# Antibody variants against a TIGR02293 family antitoxin

Target, the antitoxin component of a toxin-antitoxin system: MVALTGTGLVPKRRGKLVLKEQSSDILLGGRARFDDRISIYRLTEEGIPLTAIIKFVSSVPMLKDEQVLAKIIGLSERTLHRRLKTPDEPLNPEQSARAVRFAQVLAKAEDIFGSSEEAQEWMAKPAMGLDGHKPVDLLTNPIGFELVDEFLTRLEYGVYQ

Starting antibody Fv: VH: QVQLVQSGAEVKKPGASVKVSCKASGYTFTSGSINWMRQAPGQGLEWMGWIIAKSGITKYADKFQGRVTFTLDTSISTAYMELSRLRSDDTAVYYCARTKYGNSQLDYWGQGTLVTVSS VL: DVVMTQSPLSLPVTLGQPASISCRSSQSLTLLDKSSFLHWYLQKPGQSPQLLIYKGSERFSGVPDRFSGSGSGTDFTLKISRVEAEDVGVYYCMQGLHDPYTFGQGTKLEIK

This is the structural model for those sequences.
């Protein structure tokens, strides 16, 4: 059992930290909450404007690369470049849901690691608890998202035990 | 045609409160947010915060936290700004303006409401 | 807070001549798509502000094409190719990326 020591990052859970929820707040725009799944469904069905996703991603330094943005929302780089010309138009439900999944994982990691900087560093580097994959690379599909979410849940419980 | 119409000018004494209304028309009120700004006589613009019309979630600039409250009545497409414990330096024209989801440009503005705070 | 610095603060211009207003921010306003959450407003005498340019370079509906915006990062410019009498007023830049949103001091454009 070495979940707490292998990466140089140690989860910190010392009561409720005043961590900024602003990354996920930027994306959700006050229209949904992660703990209200029907609100997330409605938001993703309506679609999230690309401009909201760009604003959210721009607040996350690890995602300042268009290649990473295209990967997260499930577009080719060419298609992303075309969509950037109409940034106010909503993305489809699948693309919107991908953005929400990423924001959920980031918010959970921020809570567990105690800072946005440490959460982003973890997202971008190979994780030994994820078979050496980068968390950001697993978020491209629903099974990868489940693996990352389950890992973070186990990491959270390990801190309390 | 998007339009924001504000309530009329008010004169208040120090220590009182003021509540300014902003009635929206020409768009789906719950599709955007309402921002509040003020402009003291002869001075520039100052952002006070926003309210999301769909949810009622607010953001206040730190300077106004604890003195300002934004509210809504979605049945009449109206936003309200209440500023309490008024001081003479709160004398200003107060503006509401709209933003759309994912954006921060203030695309349509109300006509402004002069609030004068004097003894 | 992000400081927005405009120059000049006073801009007398002859009718039909070009005008240029500079806006500098203390932090970058440019996003991954190269747009910038930097917006320009005109407040004509006795009126509320009106949006001219948003996201650095996009003209708002109904704004004449003699108005243009450019720049990126921390340095932005509003240009008027030929000043008309109706362009008189105070021009504000505003950043809408960082909390809190902040405005420049304003540039008063006058016909000389």
């Amino acid at each position: 059992m070495v979940a707490l020591t292998g990466t140089g990052l140690v989860p910190k859970r010392r009561g409720k930290l005043v961590l900024k929820e602003q990354s996920s707040d930027i994306l959700l725009g006050g229209r949904a909450r992660f703990d209200d799944r029907i609100s997330i469904y409605r938001l993703t069905e309506e679609g999230i404007p690309l401009t909201a996703i760009i604003k959210f991603v721009s607040s996350v330094p690890m995602l300042k690369d268009e290649q990473v943005l295209a990967k997260i929302i499930g577009l080719s780089e060419r298609t992303l470049h075309r969509r950037l010309k109409t940034p106010d138009e909503p993305l489809n439900p699948e693309q919107s849901a991908r953005a929400v999944r990423f924001a959920q994982v980031l918010a959970k990691a921020e809570d567990i690691f105690g800072s946005s900087e440490e959460a982003q560093e973890w997202m971008a580097k190979p994780a030994m608890g994820l078979d050496g994959h980068k968390p950001v690379d697993l978020l491209t599909n629903p099974i990868g998202f489940e693996l990352v979410d389950e890992f973070l849940t186990r990491l959270e419980y390990g801190v309390y035990q | 045609q998007v339009q924001l119409v504000q309530s009329g000018a008010e004169v208040k004494k120090p220590g009182a409160s003021v509540k300014v209304s902003c009635k929206a028309s020409g768009y789906t009120f719950t599709s955007g947010s309402i921002n509040w700004m003020r402009q003291a006589p002869g001075q520039g613009l100052e952002w006070m915060g926003w309210i999301i019309a769909k949810s009622g979630i607010t953001k206040y600039a730190d300077k106004f936290q604890g003195r300002v409250t934004f509210t809504l009545d979605t049945s009449i497409s109206t936003a309200y700004m209440e500023l309490s414990r008024l001081r003479s330096d709160d004398t200003a024209v107060y503006y509401c303006a709209r933003t759309k989801y994912g954006n921060s440009q203030l695309d349509y503005w109300g006509q402004g409401t002069l609030v004068t705070v004097s003894s | 807070d992000v400081v927005m610095t405009q120059s000049p603060l006073s801009l007398p211009v002859t009718l039909g001549q070009p005008a240029s207003i500079s806006c500098r921010s203390s932090q970058s306003l440019t996003l991954l798509d190269k747009s910038s959450f930097l917006h320009w407003y005109l407040q004509k005498p006795g009126q509320s502000p009106q949006l001219l340019i948003y996201k650095g370079s996009e003209r708002f509906s109904g704004v004449p094409d003699r108005f243009s915006g450019s720049g990126s990062g921390t340095d932005f410019t509003l240009k008027i190719s030929r000043v008309e009498a109706e362009d008189v007023g105070v021009y504000y830049c505003m950043q809408g990326l960082h909390d809190p949103y902040t405005f420049g001091q304003g540039t008063k454009l006058e016909i000389k």

Residues were numbered sequentially along each chain. The heavy chain covered the target's Gly29–Arg31 loop, while its CDR-H3 reached target Leu27, Leu28, Leu43, Pro49, Thr51 and Asp88. The light chain lay against the target helix bearing Ile54, Lys55, Val57 and Ser58, mainly through CDR-L1. All structures and binding effects were computed, and none was checked by experiment.

(1) The first candidate carried heavy G32R, at a CDR-H1 glycine that only grazed target Arg31. The change pushed predicted binding sharply downward from the starting design. No reliable pose emerged, but a long cationic side chain may have crowded the loop and repelled the target arginine.

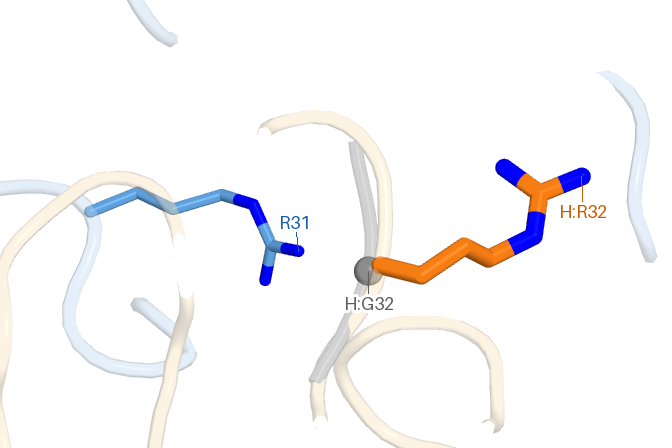
Heavy G32R overlaid on the earlier design's pose, with the old side chain in gray, the new one in orange and target Arg31 in blue. Each close-up shows one of several predicted models, with close polar atoms joined by dashes; the description keeps to bonds found in a majority of the models.

(2) Heavy S31D placed an acid at the neighboring serine, which made a backbone hydrogen bond to target Arg31. Weaker binding was computed, and the starting design was retained. The complex could not be modeled with confidence, leaving it unclear why an acid near an arginine fared poorly in this background.

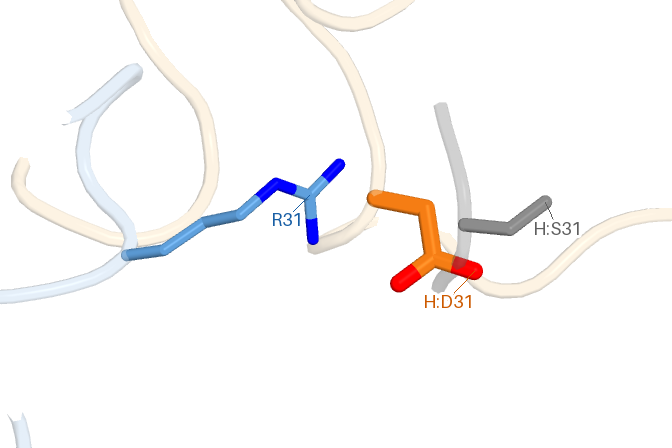
Heavy S31D beside target Arg31.

(3) Heavy S31E put a longer acid at the same serine, again at the backbone hydrogen bond to target Arg31. Introduced into the starting design, it produced a predicted loss in binding and was dropped. Its pose was also uncertain, and the extra reach apparently offered no remedy.

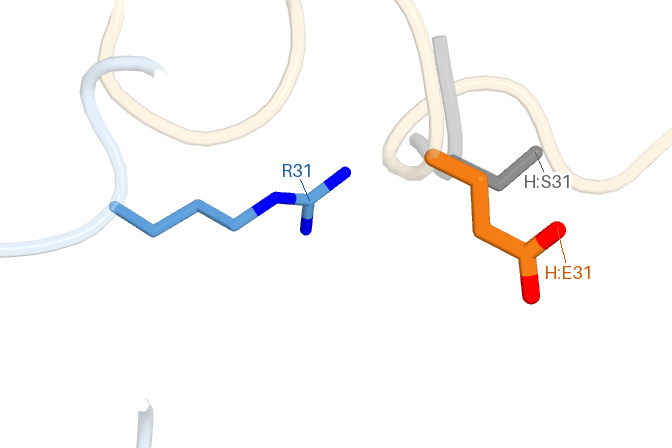
Heavy S31E beside target Arg31.

(4) Light L32Y replaced a CDR-L1 leucine that rested against target Val57 and Lys64 and made a backbone hydrogen bond to target Ser58. The change drove predicted binding far below that of the starting design. No dependable contacts could be assigned, though the rigid phenol ring may have been too bulky for the space.

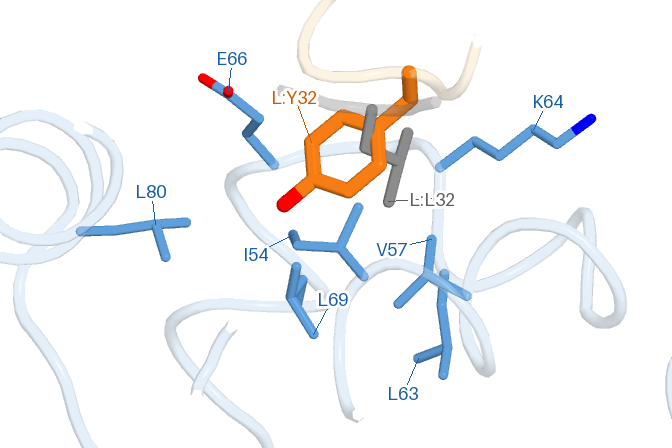
Light L32Y among target Ile54, Val57, Leu63, Lys64, Glu66, Leu69 and Leu80.

(5) Heavy N103H altered the CDR-H3 asparagine that hydrogen-bonded to target Asp88. Much weaker binding was computed than for the starting design, and the placement of the antibody was unresolved. Histidine can also donate a hydrogen bond, but its ring may have been unable to match the geometry of the smaller amide.

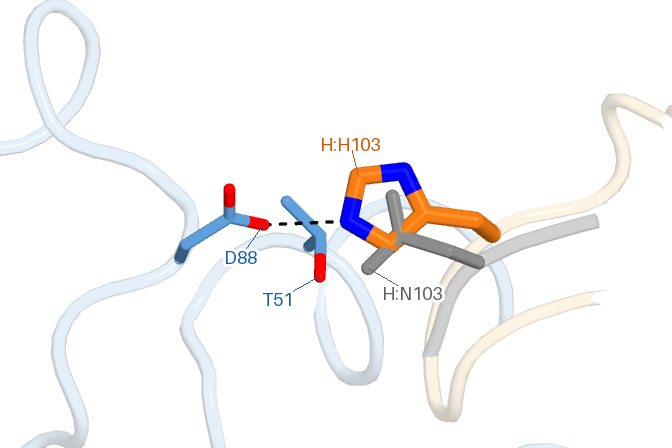
Heavy N103H with target Thr51 and Asp88.

(6) Heavy G102L/light L31F enlarged two residues. The heavy glycine had made a backbone hydrogen bond to target Thr51, and the light leucine had contacted target Ile54 and Ser58. Introduced into the starting design, the pair produced a large predicted loss in binding and was discarded. No trustworthy pose was obtained. Crowding was plausible at either position, but the two effects could not be separated.

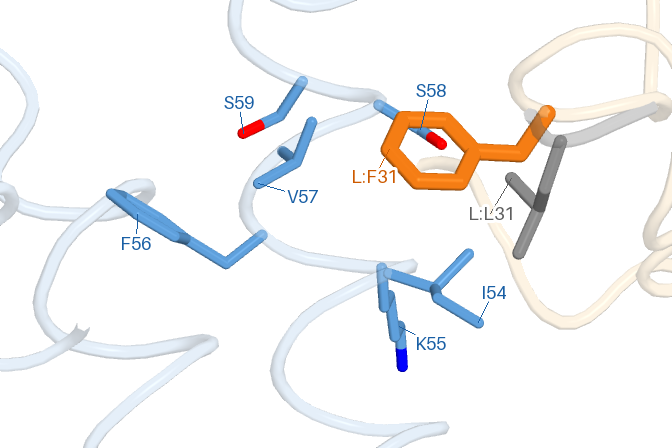
Light L31F overlaid on the earlier design's pose, with target residues Ile54 through Ser59.

(7) Light L32D put a short acid in place of the leucine that contacted target Val57, Ser58 and Lys64. Predicted binding fell steeply, so the starting design remained the best design so far. The model gave no firm pose, but a carboxylate would probably be costly to bury against the valine and would supply little of leucine's nonpolar surface.

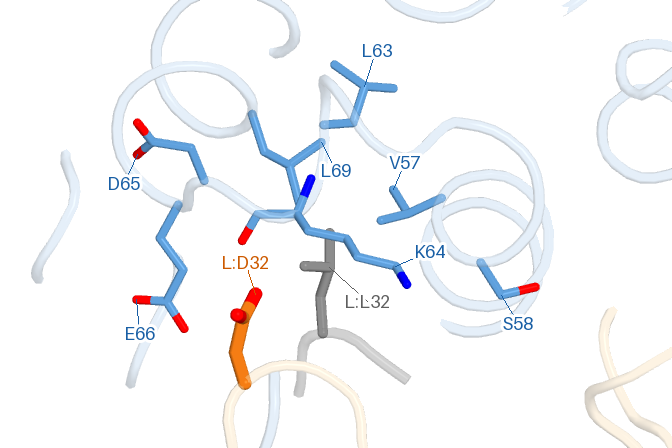
Light L32D near target Val57, Ser58, Leu63, Lys64, Asp65, Glu66 and Leu69.

(8) Heavy I52D put the same acid in place of a CDR-H2 isoleucine lying against target Gly29 and Gly30. Tighter binding was computed, and this candidate became the best design so far. Heavy Asp52 touched target Gly30 and formed a salt bridge with target Arg31. Heavy Thr30 gained a backbone hydrogen bond to that arginine, and heavy Trp50 now covered both target glycines. The charge pairing and added loop contacts probably outweighed the loss of light-chain contacts with target Ser58 and Lys64.

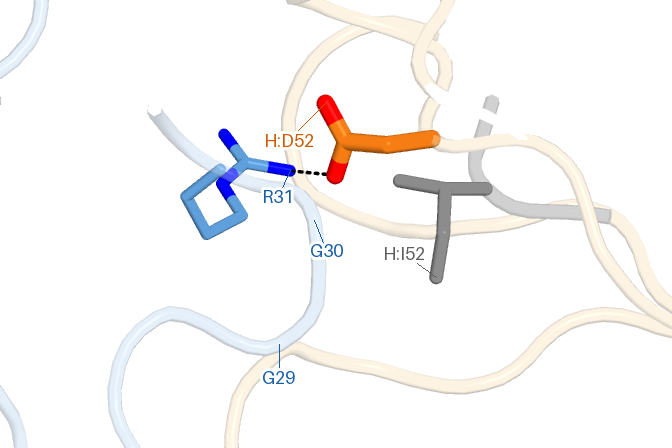
Heavy I52D with target Gly29, Gly30 and Arg31.

(9) Light L31V shortened a leucine that, in the design carrying heavy I52D, packed only against target Ile54. Introduced there, it produced a predicted gain in binding and was carried forward. The valine met target Ile54, Val57 and Ser58, suggesting that a compact branched side chain sat better against the helix. Light Leu32 picked up target Val57 and Lys64 while leaving Glu66, and light Phe37 reached target Ile54. Light Asp33 lost its contacts with target Ile54 and Leu84.

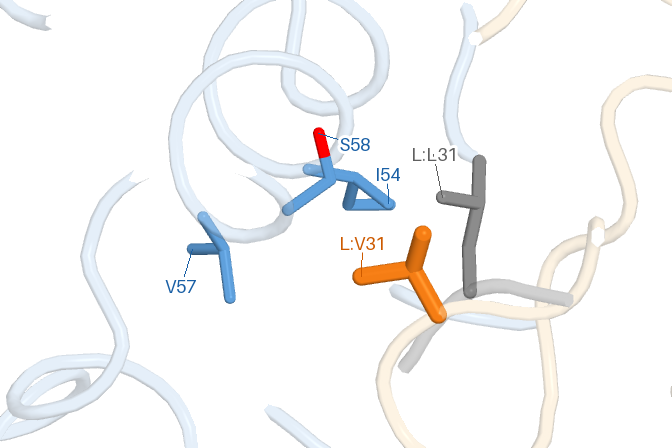
Light L31V with target Ile54, Val57 and Ser58.

(10) Light L32V/G96R changed the leucine lying on target Val57 and Lys64, along with a CDR-L3 glycine that made a backbone hydrogen bond to target Lys55. Together they pushed predicted binding far below that of the best design so far, and no credible pose was found. Valine may have been too short, or arginine may have crowded and repelled the target's Lys55, but neither change was tested alone.

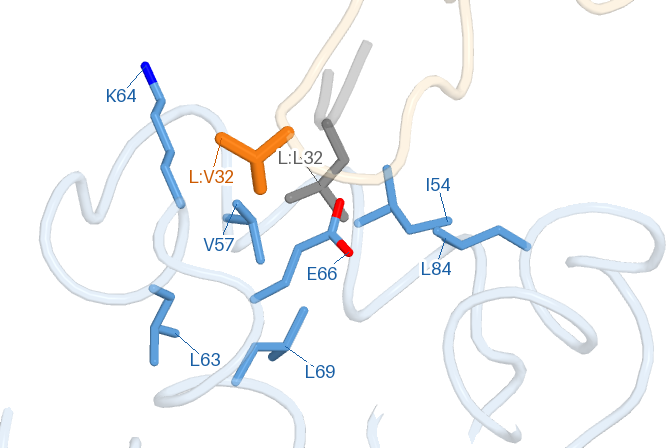
Light L32V overlaid on the earlier design's pose, near target Ile54, Val57, Leu63, Lys64, Glu66, Leu69 and Leu84.

(11) Light D99Y removed a CDR-L3 negative charge that sat close to another on target Glu21. Computed binding was essentially unaltered, and the change was not kept. The tyrosine only brushed target Glu21 and Lys55, and light Gly96 lost its backbone hydrogen bond to that lysine. Any relief of repulsion may have been small or offset by the lost bond.

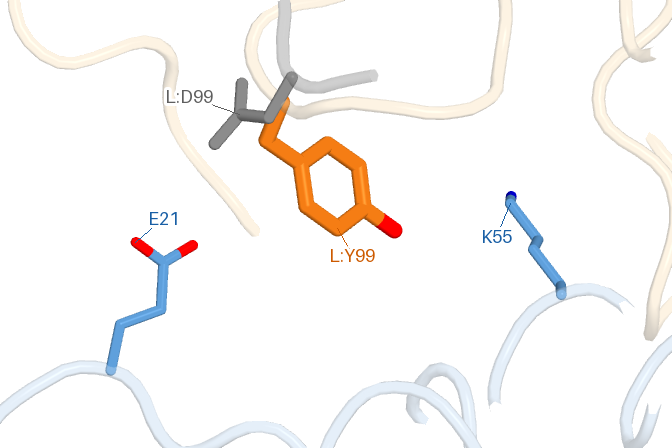
Light D99Y with target Glu21 and Lys55.

(12) Light F37Y added a hydroxyl to the CDR-L1 ring that lay against target Ile54 and Lys55. Introduced into the best design so far, it produced a large predicted loss in binding. The tyrosine hydrogen-bonded to the backbone of target Thr51 and stayed on Lys55, but left target Ile54, which light Asp33 now touched. Heavy Gly102 and Asn103 lost their hydrogen bonds to target Thr51 and Asp88, and light Val31 parted from target Val57. Accommodating one new bond apparently disturbed both chains.

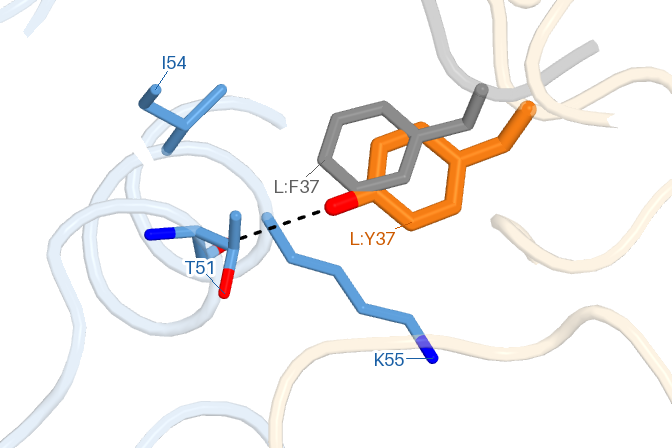
Light F37Y with target Thr51, Ile54 and Lys55.

(13) Heavy K54E reversed the charge of a CDR-H2 lysine that touched target Arg31 and formed a salt bridge with target Glu46. Predicted binding hardly moved, and the lysine was retained. The glutamate paired with target Arg31 but sat near the like charge of target Glu46. Between oppositely charged neighbors, either residue probably met one attraction and one repulsion.

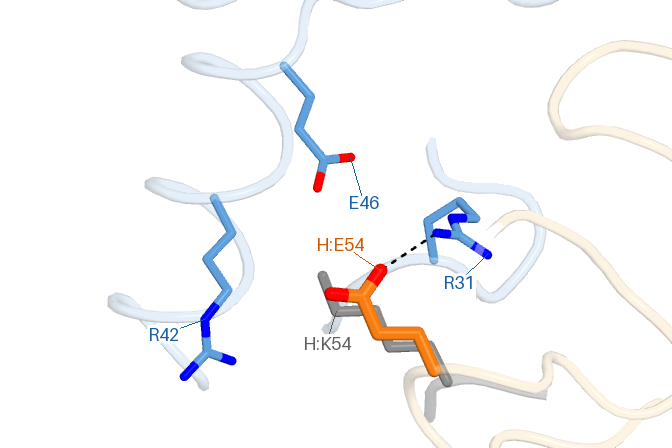
Heavy K54E with target Arg31, Arg42 and Glu46.

(14) Heavy S31D/light S35V replaced two serines. The heavy one now made only marginal contact with target Arg31, and the light one, in CDR-L1, rested on target Ile54. Tighter binding was computed, and both changes were carried forward. Light Val35 contacted target Ile54 and Pro87. Heavy Asp31 still only skimmed target Arg31, although heavy Gly32 gained a backbone hydrogen bond to it. The added nonpolar packing was a plausible cause, since heavy S31D alone had fared poorly in candidate 2. That test used a different background, however, so credit could not be assigned.

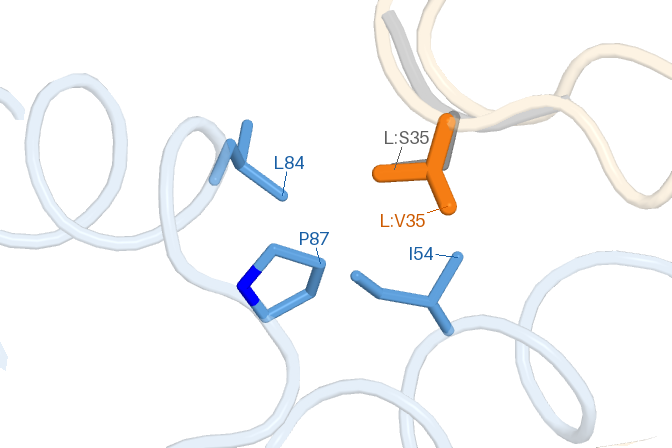
Light S35V with target Ile54, Leu84 and Pro87.

(15) The next candidate carried heavy Y101W/light K34E. Heavy Tyr101, in CDR-H3, had hydrogen-bonded to the backbone of target Leu27 and nestled among target Leu28, Arg31, Leu43, Ile48, Pro49 and Ala52. Light Lys34 had formed a salt bridge with target Glu66 and touched target Leu84. Introduced into the best design so far, the pair produced no net change in predicted binding and was not adopted. The tryptophan kept the tyrosine's contacts and added a hydrogen bond to the backbone of target Leu28, while light Glu34 kept only target Leu84. The bonds from heavy Gly32 to target Arg31 and from heavy Lys54 to target Glu46 also disappeared, so gains and losses may have canceled.

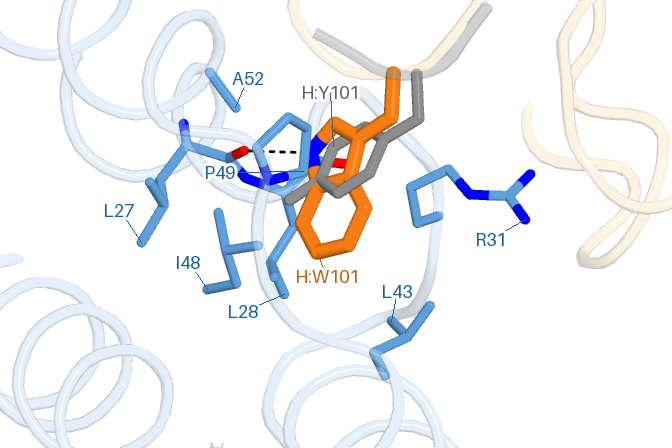
Heavy Y101W among target Leu27, Leu28, Arg31, Leu43, Ile48, Pro49 and Ala52.

(16) Heavy Y101R/light V35A replaced the same tyrosine in its largely nonpolar pocket and trimmed the valine touching target Ile54 and Pro87. The pair pushed predicted binding downward and was set aside. The arginine formed a salt bridge with target Glu46 and bonded to the backbone of target Gly47, but it approached the positive target Arg31 and gave up most of the pocket contacts. The alanine no longer reached target Pro87. Heavy Gly102 and light Lys55 lost their hydrogen bonds to target Thr51, as did heavy Gly32 to target Arg31. Reduced packing at either changed position could have contributed.

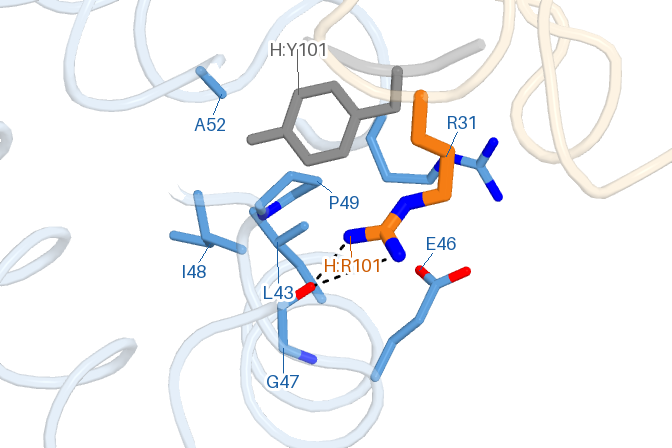
Heavy Y101R among target Arg31, Leu43, Glu46, Gly47, Ile48, Pro49 and Ala52.

The best design overall was candidate 14, which carried heavy S31D/I52D and light L31V/S35V. It had a confidently modeled interface and was predicted to bind far better than the starting design.

Final sequence: VH: QVQLVQSGAEVKKPGASVKVSCKASGYTFTDGSINWMRQAPGQGLEWMGWIDAKSGITKYADKFQGRVTFTLDTSISTAYMELSRLRSDDTAVYYCARTKYGNSQLDYWGQGTLVTVSS VL: DVVMTQSPLSLPVTLGQPASISCRSSQSLTVLDKVSFLHWYLQKPGQSPQLLIYKGSERFSGVPDRFSGSGSGTDFTLKISRVEAEDVGVYYCMQGLHDPYTFGQGTKLEIK

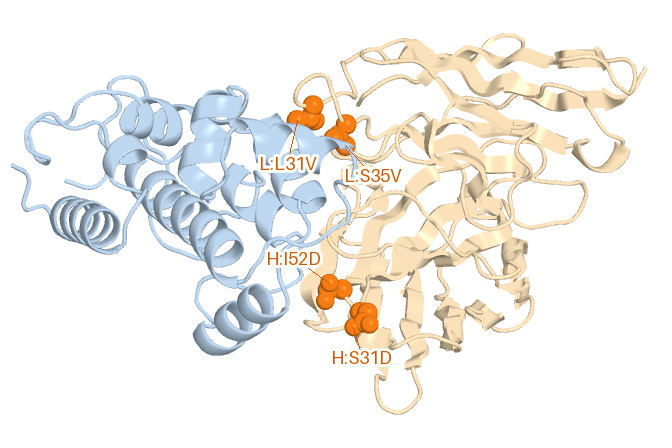
The whole final complex, with the target in pale blue, the antibody in pale orange and the side chains that differ from the start as orange spheres.

On the heavy chain, the predictions favored surrounding target Arg31 with a short acid at position 52 and backbone hydrogen bonds from positions 30 and 32. They were also consistent with an aromatic ring at heavy 101, in the pocket around target Leu43 and Pro49, followed by glycine and asparagine to bond with target Thr51 and Asp88. On the light chain, they favored closely sized nonpolar side chains along the target's Ile54–Ser58 helix: valine at 31, leucine at 32, phenylalanine at 37 and probably valine at 35.

The predictions argued against arginine at heavy 32, histidine at heavy 103, tyrosine or aspartate at light 32, and a ring hydroxyl at light 37. An acid at heavy 31 showed no benefit by itself, nor did altering the charge at heavy 54 or light 99. Overall, the models favored new contacts that left the hydrogen bonds to target Thr51 and Asp88 intact.